Side-chain replacements in a minibinder against a bacterial cytoplasmic protein

Target sequence: MTPEVSALDKALAKVCELCPVCLHARYHQQGVVFEFVRNVERDICPFCKAYERVHGKKSHERRQPCRR

Starting binder sequence: DFEEEMEEFMEFLEELFEELAKEPKLSTKAKRKVGSDIAFFIKYQILYTYVKEGVDSLEEATRRLAKSKEFRERIKARFKEKLEKAKQQQQQQ

Predicted starting complex, target first:
């Protein structure tokens, strides 16, 4: 088990989860907002970095797991 | 449903970012800086609203902001300000 995710990390990740910019990117997976999140936001935004720590994936990635 | 509640706001933001992407006088780096400022502003306002107004959840803070025409106008005003500033700084180089 990696170090426990802090309450602050969970709050910041939740903000990223709810943010309409990142939400739009995750939902549509294409377009100007998606490319912005994929190329820029995920690497410099503390909210998006926290999202990655909590969820184990980048803030632009689709929320639904792939089914086989 | 939360995504339904957010749909209008997300459409507003898509149009804003499309306008930014089409700006003919800005470099890619400058466009990214303006976009980052807007994205940070929105996220910061979600957290700030949650803390300041004492709503029960970050989700409720987000819903409150998404329904606010005033907040959309603040985003537009900030976008115009940052866009103009970026153009002026780029011309001084």
């Amino acid at each position: 088990m990696t170090p426990e995710v802090s309450a602050l990390d969970k709050a910041l990740a939740k903000v990223c989860e709810l943010c309409p910019v990142c939400l739009h990117a995750r939902y549509h997976q294409q377009g100007v907002v998606f490319e912005f999140v994929r190329n820029v936001e995920r690497d410099i935004c503390p909210f998006c970095k926290a999202y990655e720590r909590v969820h184990g994936k980048k803030s632009h990635e689709r929320r639904q797991p792939c089914r086989r | 449903d939360f995504e339904e509640e957010m749909e209008e706001f997300m459409e507003f933001l898509e149009e804003l970012f499309e306008e930014l992407a089409k700006e003919p006088k800005l470099s890619t780096k400058a466009k990214r800086k303006v976009g980052s400022d807007i994205a940070f502003f929105i996220k910061y306002q979600i957290l700030y609203t949650y803390v300041k107004e004492g709503v029960d959840s970050l989700e409720e803070a987000t819903r409150r902001l998404a329904k606010s025409k005033e907040f959309r106008e603040r985003i537009k005003a900030r976008f115009k300000e940052k866009l103009e500033k970026a153009k002026q700084q780029q011309q001084q180089q």

The target was a bacterial cytoplasmic protein, possibly a single domain of it, and the site was largely helical and hydrophobic. Helix 1 of the 93-residue binder ran along target Pro20, Leu23, His24, Tyr27, Val32, Val33 and Phe36. Helix 2 faced target Val15, Val40, Glu41, Phe47 and several cysteines, while helix 3 reached target Lys14, Val15 and Leu18.

All structures and binding outcomes here came from computational prediction, not measurement. Each mutant was built from and compared with the reference, the best design up to that point.

(1) Leucine in place of binder Glu14 left predicted binding about the same. The glutamate had rested against target His24 and formed a hydrogen bond with it, whereas leucine only grazed His24, Val32 and Val33. That bond therefore appeared dispensable, and the starting design remained the reference.

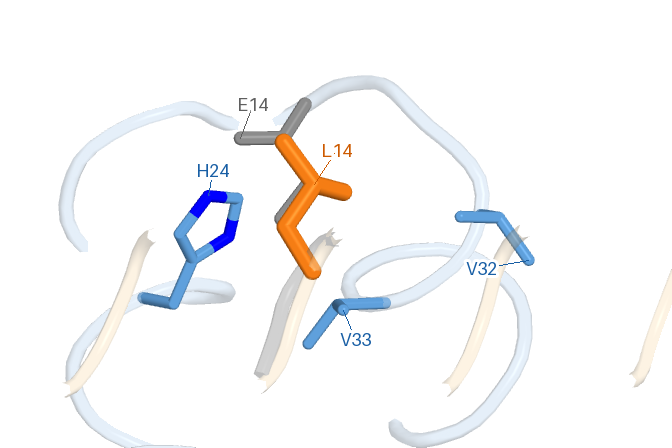
Leucine in place of binder Glu14 near target His24, Val32 and Val33, with the old side chain gray, the new one orange and target residues blue. Dashes in these pictures mark polar contacts in a single prediction; the text goes by what most predictions agree on, which may be fewer bonds.

(2) Valine in place of binder Glu3, isoleucine in place of Phe9 and tyrosine in place of Phe17 were together predicted to strengthen binding. Each kept its target partners: Tyr27 for position 3, Pro20 for position 9, and Val33 and Phe36 for position 17. Binder Ala39 lost its contact with target Phe36. The contacts did not explain the gain, and no single replacement could be credited. This mutant became the reference.

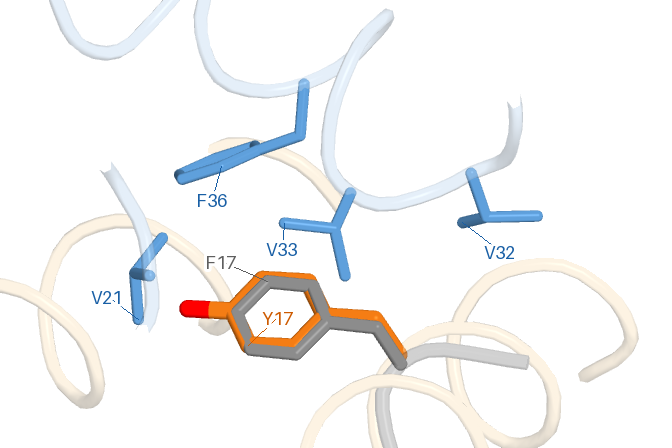
Tyrosine in place of binder Phe17, with target Val21, Val32, Val33 and Phe36.

(3) With alanine in place of binder Glu18, the modelled interaction was essentially unchanged. The shorter side chain nearly lost touch with target Val32. Meanwhile, binder Glu14 traded its hydrogen bond to target His24 for one to the Val32 backbone, which may have compensated. The reference was retained.

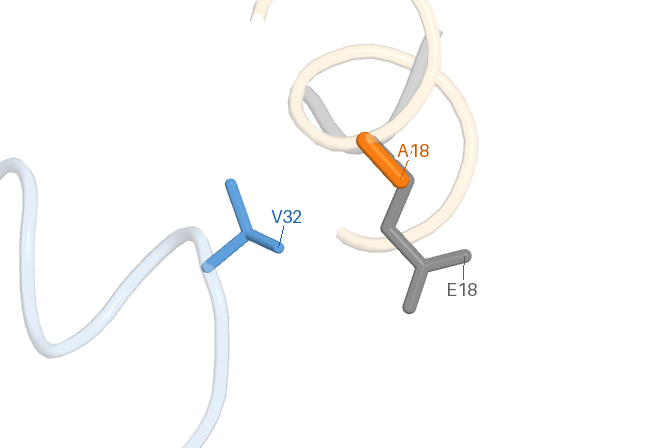
Alanine in place of binder Glu18, beside target Val32.

(4) Tryptophan in place of binder Gly35 made little difference to predicted binding. Glycine had scarcely reached target Phe36, while the indole ring lay against both Phe36 and Val32. Neighboring binder residues also gained contacts, although Glu14 lost its bond to target His24. There was evidently room for a large ring, but no net benefit, and it was not kept.

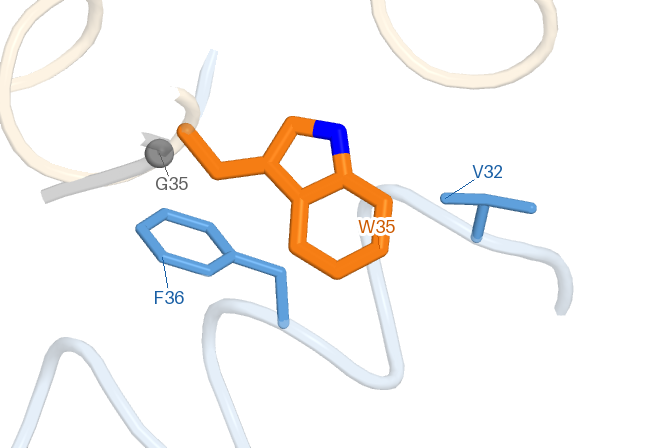
Tryptophan in place of binder Gly35, with target Val32 and Phe36.

(5) Serine in place of binder Ala39 neither strengthened nor weakened the modelled interaction appreciably. Alanine had made only marginal contact with target Val21, Phe36 and Glu41. Serine settled against Val21 and formed a hydrogen bond with Glu41, a gain possibly offset by the cost of removing water from polar groups. The reference stayed as it was.

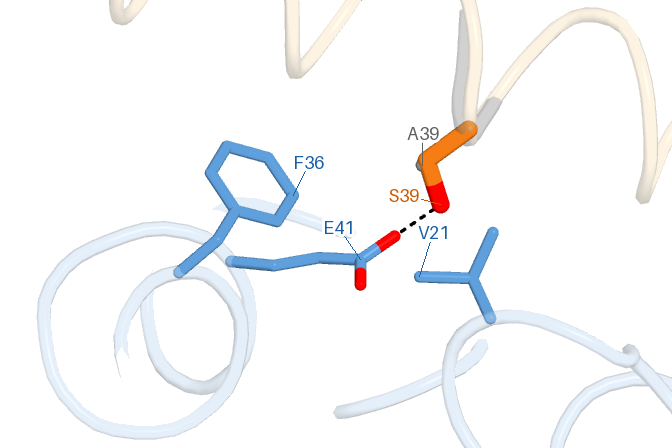
Serine in place of binder Ala39, among target Val21, Phe36 and Glu41.

(6) Tyrosine in place of binder Met6, glutamine in place of Glu14 and aspartate in place of Glu18 were together predicted to weaken binding. Tyrosine kept target Leu23 but lost Pro20, glutamine preserved the bond to His24, and aspartate hardly reached Val32. Binder Phe2 and Val3 also lost their contacts with target Leu18, Leu23 and Tyr27. Loosening at the start of helix 1 may have outweighed a new salt bridge between binder Glu59 and target Lys14. The mutant was set aside.

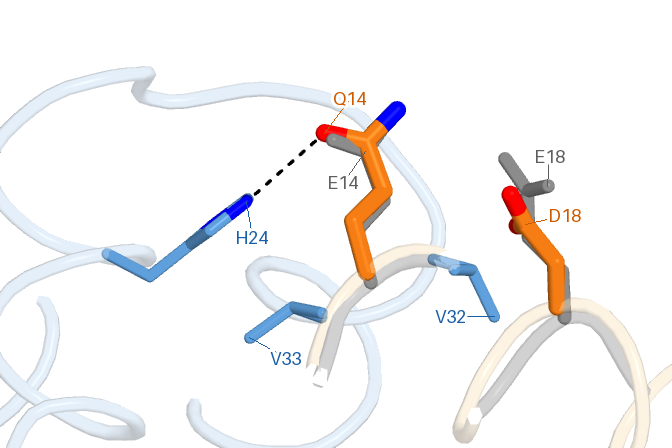
Glutamine in place of binder Glu14 and aspartate in place of Glu18, with target His24, Val32 and Val33.

(7) With tyrosine in place of binder Arg32, leucine in place of Gly35 and isoleucine in place of Lys43, the modelled interaction got weaker. Tyrosine and leucine both gained contact with target Phe36. Isoleucine retained target Val15, Cys19 and Phe47, but lacked the lysine's contacts with Cys16 and Cys45 and its salt bridge to Glu41. Binder Ile46 also disengaged from target Val15 and Cys19. The losses around position 43 were a plausible cause, though this mutant did not isolate them. None of the replacements was kept.

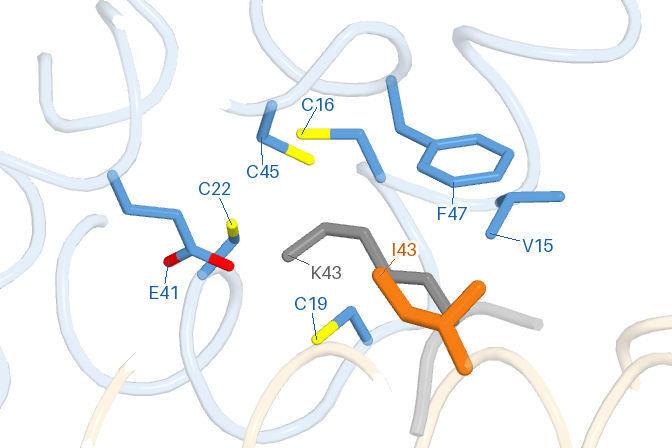
Isoleucine in place of binder Lys43, with target Val15, Cys16, Cys19, Cys22, Glu41, Cys45 and Phe47.

(8) Glutamine in place of binder Met10 had no clear effect on predicted binding. Methionine had spanned target Pro20, Leu23 and His24, and glutamine, similar in length but polar, held all of these except Leu23. The position seemed not to require a hydrophobic tip. The reference kept methionine.

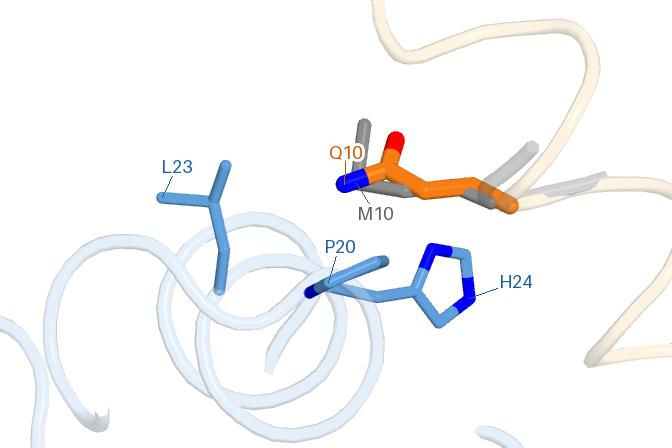
Glutamine in place of binder Met10, with target Pro20, Leu23 and His24.

(9) Asparagine in place of binder Ser36 left the modelled interaction much as it was. Serine had lain at the fringe of target Phe36, Val40, Glu41 and Ile44. Asparagine made firmer contact only with Phe36, and its short, polar side chain probably offered little to this mostly nonpolar patch. It was not carried forward.

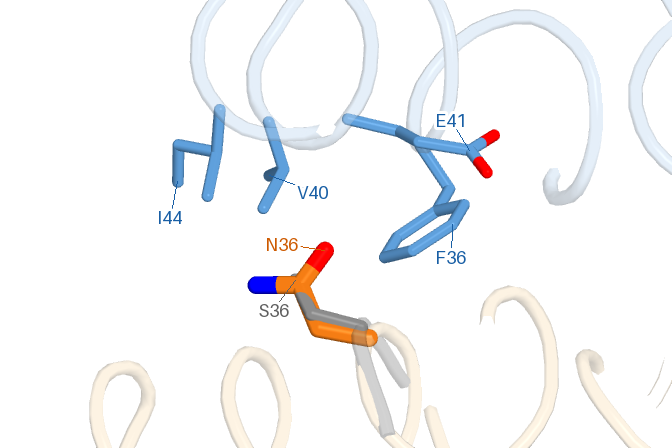
Asparagine in place of binder Ser36, facing target Phe36, Val40, Glu41 and Ile44.

(10) Predicted binding held steady with glutamine in place of binder Arg32. Both side chains leaned on target Val40, which suggested that the contact depended on their aliphatic stems more than on a positive charge. Binder Glu14 again lost its bond to target His24 without an evident penalty. The reference was unchanged.

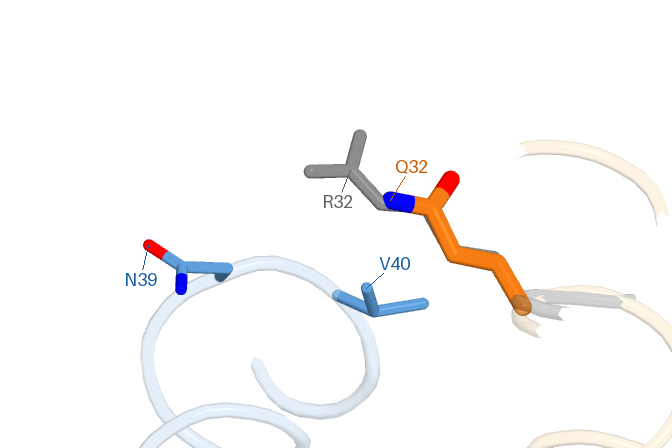
Glutamine in place of binder Arg32, near target Asn39 and Val40.

(11) Methionine in place of binder Ser36 was predicted to strengthen binding. Where serine had only skirted the surface, methionine fitted against target Phe36, Val40, Glu41, Ile44 and Cys45. Its long, flexible, nonpolar side chain probably filled a space that neither serine nor asparagine could. Elsewhere, binder Leu13 gained contact with target Val21, and binder Glu14 switched its hydrogen bonding from target His24 to the backbone of Val32 and Val33. This mutant became the reference.

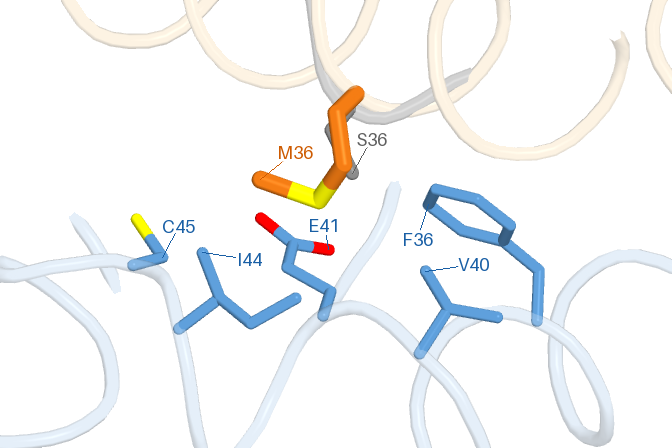
Methionine in place of binder Ser36, with target Phe36, Val40, Glu41, Ile44 and Cys45.

(12) With glutamate in place of binder Met10, the modelled interaction stayed about level. Like glutamine, it retained target Pro20 and His24 and lost Leu23. Both it and binder Glu14 formed hydrogen bonds to His24, without a net gain. The position thus appeared to tolerate even a charge, and the reference stood.

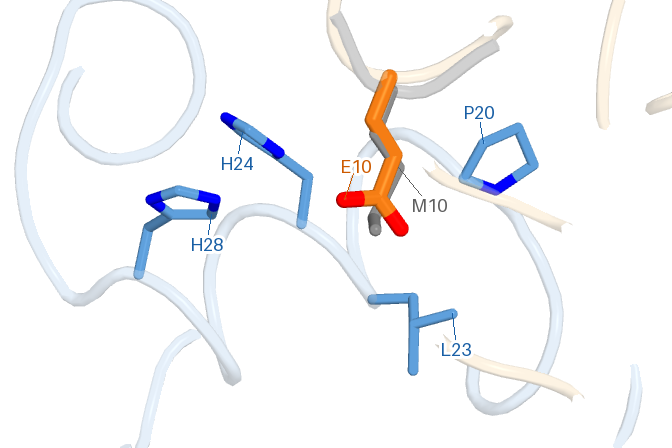
Glutamate in place of binder Met10, with target Pro20, Leu23, His24 and His28.

(13) The modelled interaction got weaker with isoleucine in place of binder Leu13, histidine in place of Ile42 and glutamine in place of Glu59. Their target partners persisted: Pro20 and Val21 for position 13, Cys19 and Pro20 for position 42, and Leu18 for position 59. Binder Glu14 lost its bonds to the target backbone. A polar histidine may have suited the nonpolar surface poorly, but the contacts did not identify a cause. The mutant was dropped.

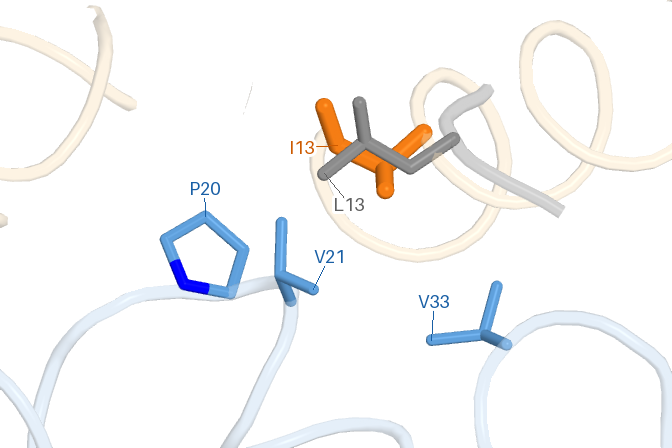
Isoleucine in place of binder Leu13, with target Pro20, Val21 and Val33.

(14) Alanine in place of binder Lys43 was predicted to weaken binding greatly. Lysine had threaded among target Val15, Cys16, Cys19, Cys45 and Phe47 and formed a salt bridge with Glu41. Alanine reached only Phe47, and binder Leu13 and Ile42 lost contact with target Val21 and Cys19, respectively. Together with the isoleucine-containing mutant, this suggested that the site favored a long side chain with a positive tip, although length and charge were not tested separately. Lysine stayed in the reference.

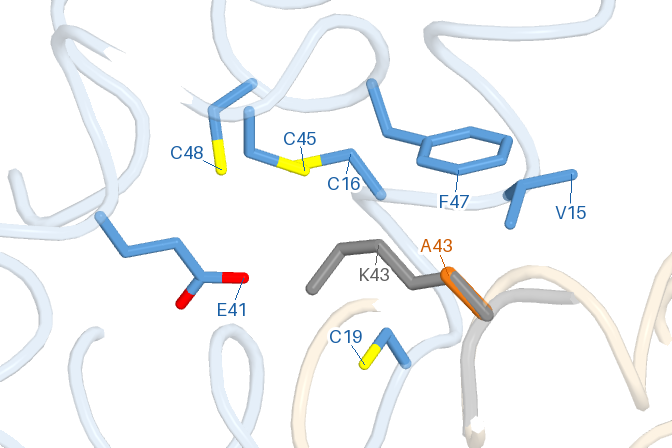
Alanine in place of binder Lys43, with target Val15, Cys16, Cys19, Glu41, Cys45, Phe47 and Cys48.

(15) Isoleucine in place of binder Leu83 produced no appreciable change in predicted binding. The position lay in helix 4, and neither residue made lasting contact with the target, consistent with a neutral exchange of similar side chains. It was not adopted.

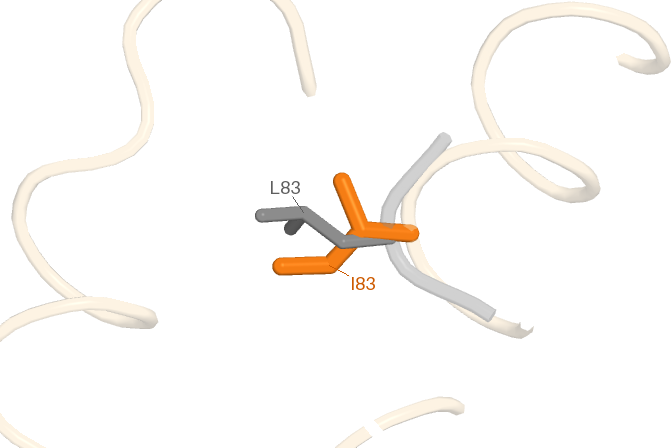
Isoleucine in place of binder Leu83, with no target residue close enough to be drawn.

(16) With serine in place of binder Asp1, the modelled interaction got stronger. The replacement removed a negative charge from the binder's amino terminus, just before helix 1. Neither residue touched the target consistently, so the contacts offered no explanation. This mutant became the reference.

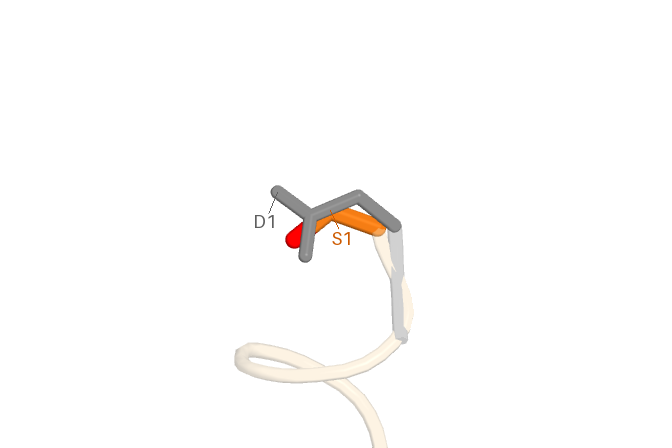
Serine in place of binder Asp1, with no target residue close enough to be drawn.

(17) Serine in place of binder Glu7 left predicted binding at about the same level. Neither side chain engaged the target steadily from this point in helix 1. Binder Glu14 gained contact with target His24, while binder Met36 lost target Cys45. Removing a negative charge was thus not beneficial everywhere, and the reference was kept.

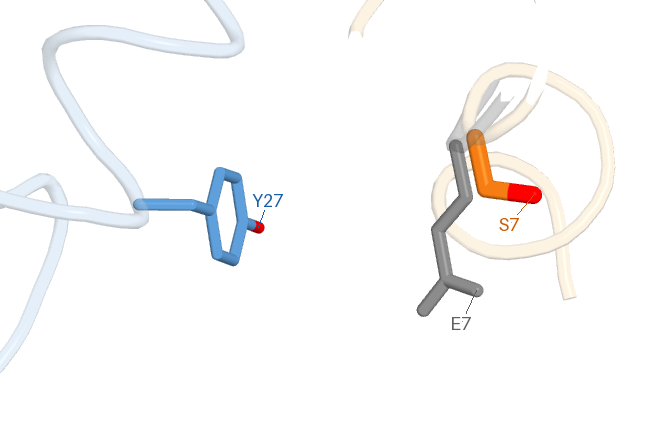
Serine in place of binder Glu7, near target Tyr27.

(18) Leucine in place of binder Tyr17 was predicted to leave binding largely unaltered. It covered target Val33 and Phe36, as tyrosine and the original phenylalanine had. Hydrophobic bulk therefore seemed sufficient here, without an aromatic ring or hydroxyl group. The reference retained tyrosine.

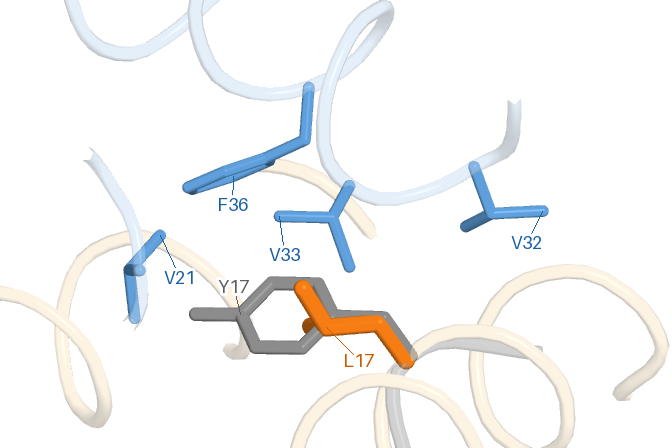
Leucine in place of binder Tyr17, with target Val21, Val32, Val33 and Phe36.

(19) Valine in place of binder Ile42 did not noticeably shift the modelled interaction. Although smaller, it still met target Cys19 and Pro20, suggesting that either branched, nonpolar side chain could cover this surface. The reference was not replaced.

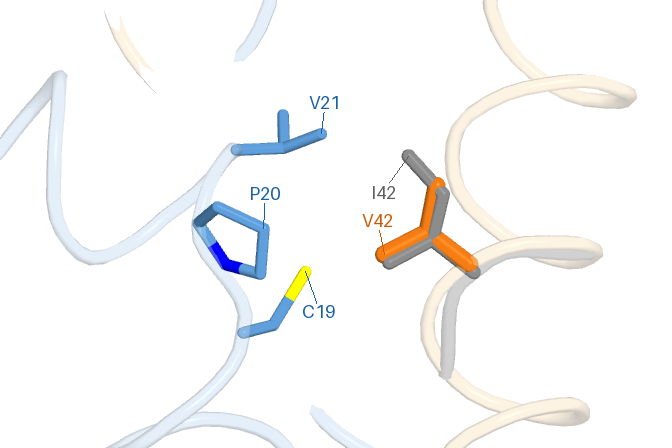
Valine in place of binder Ile42, with target Cys19, Pro20 and Val21.

The best design overall was mutant 16, which carried serine in place of Asp1, valine in place of Glu3, isoleucine in place of Phe9, tyrosine in place of Phe17 and methionine in place of Ser36. It was predicted to bind far more strongly than the starting design, and its interface was modelled with confidence.

Final binder sequence: SFVEEMEEIMEFLEELYEELAKEPKLSTKAKRKVGMDIAFFIKYQILYTYVKEGVDSLEEATRRLAKSKEFRERIKARFKEKLEKAKQQQQQQ

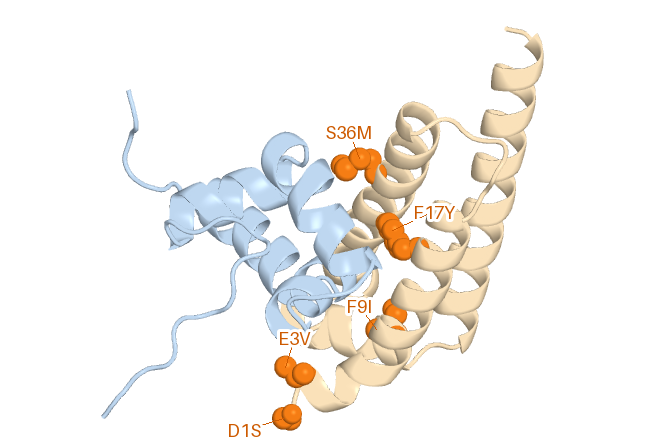
The whole final complex, with the target pale blue, the binder pale orange and the side chains that differ from the start as orange spheres.

The predictions favored two features of binder helix 2 most clearly. Position 43 was best served by lysine, with its stem among target Val15, Phe47 and the cysteines and its charged tip paired with Glu41. Position 36 favored the long, nonpolar methionine against target Phe36, Val40 and Ile44. Serine at binder position 1 and the combination of Val3, Ile9 and Tyr17 were also favored, for reasons the contacts did not reveal.

Around these, the modelled interface relied on hydrophobic coverage. Binder Met6, Ile9, Leu13 and Ile42 surrounded target Pro20, while binder Phe2, Ile46, Leu47 and Leu58 covered the surface around target Val15 and Leu18. Binder position 17 accepted tyrosine or leucine, position 42 accepted isoleucine or valine, and positions 10, 14, 18 and 32 tolerated changes in polarity or charge.

Added hydrogen bonds at binder positions 10 and 39, or bulk at 35, brought no predicted gain. The predictions argued most strongly against truncating binder Lys43. More tentatively, they disfavored the combinations that included tyrosine at binder position 6, histidine at 42 or isoleucine at 43.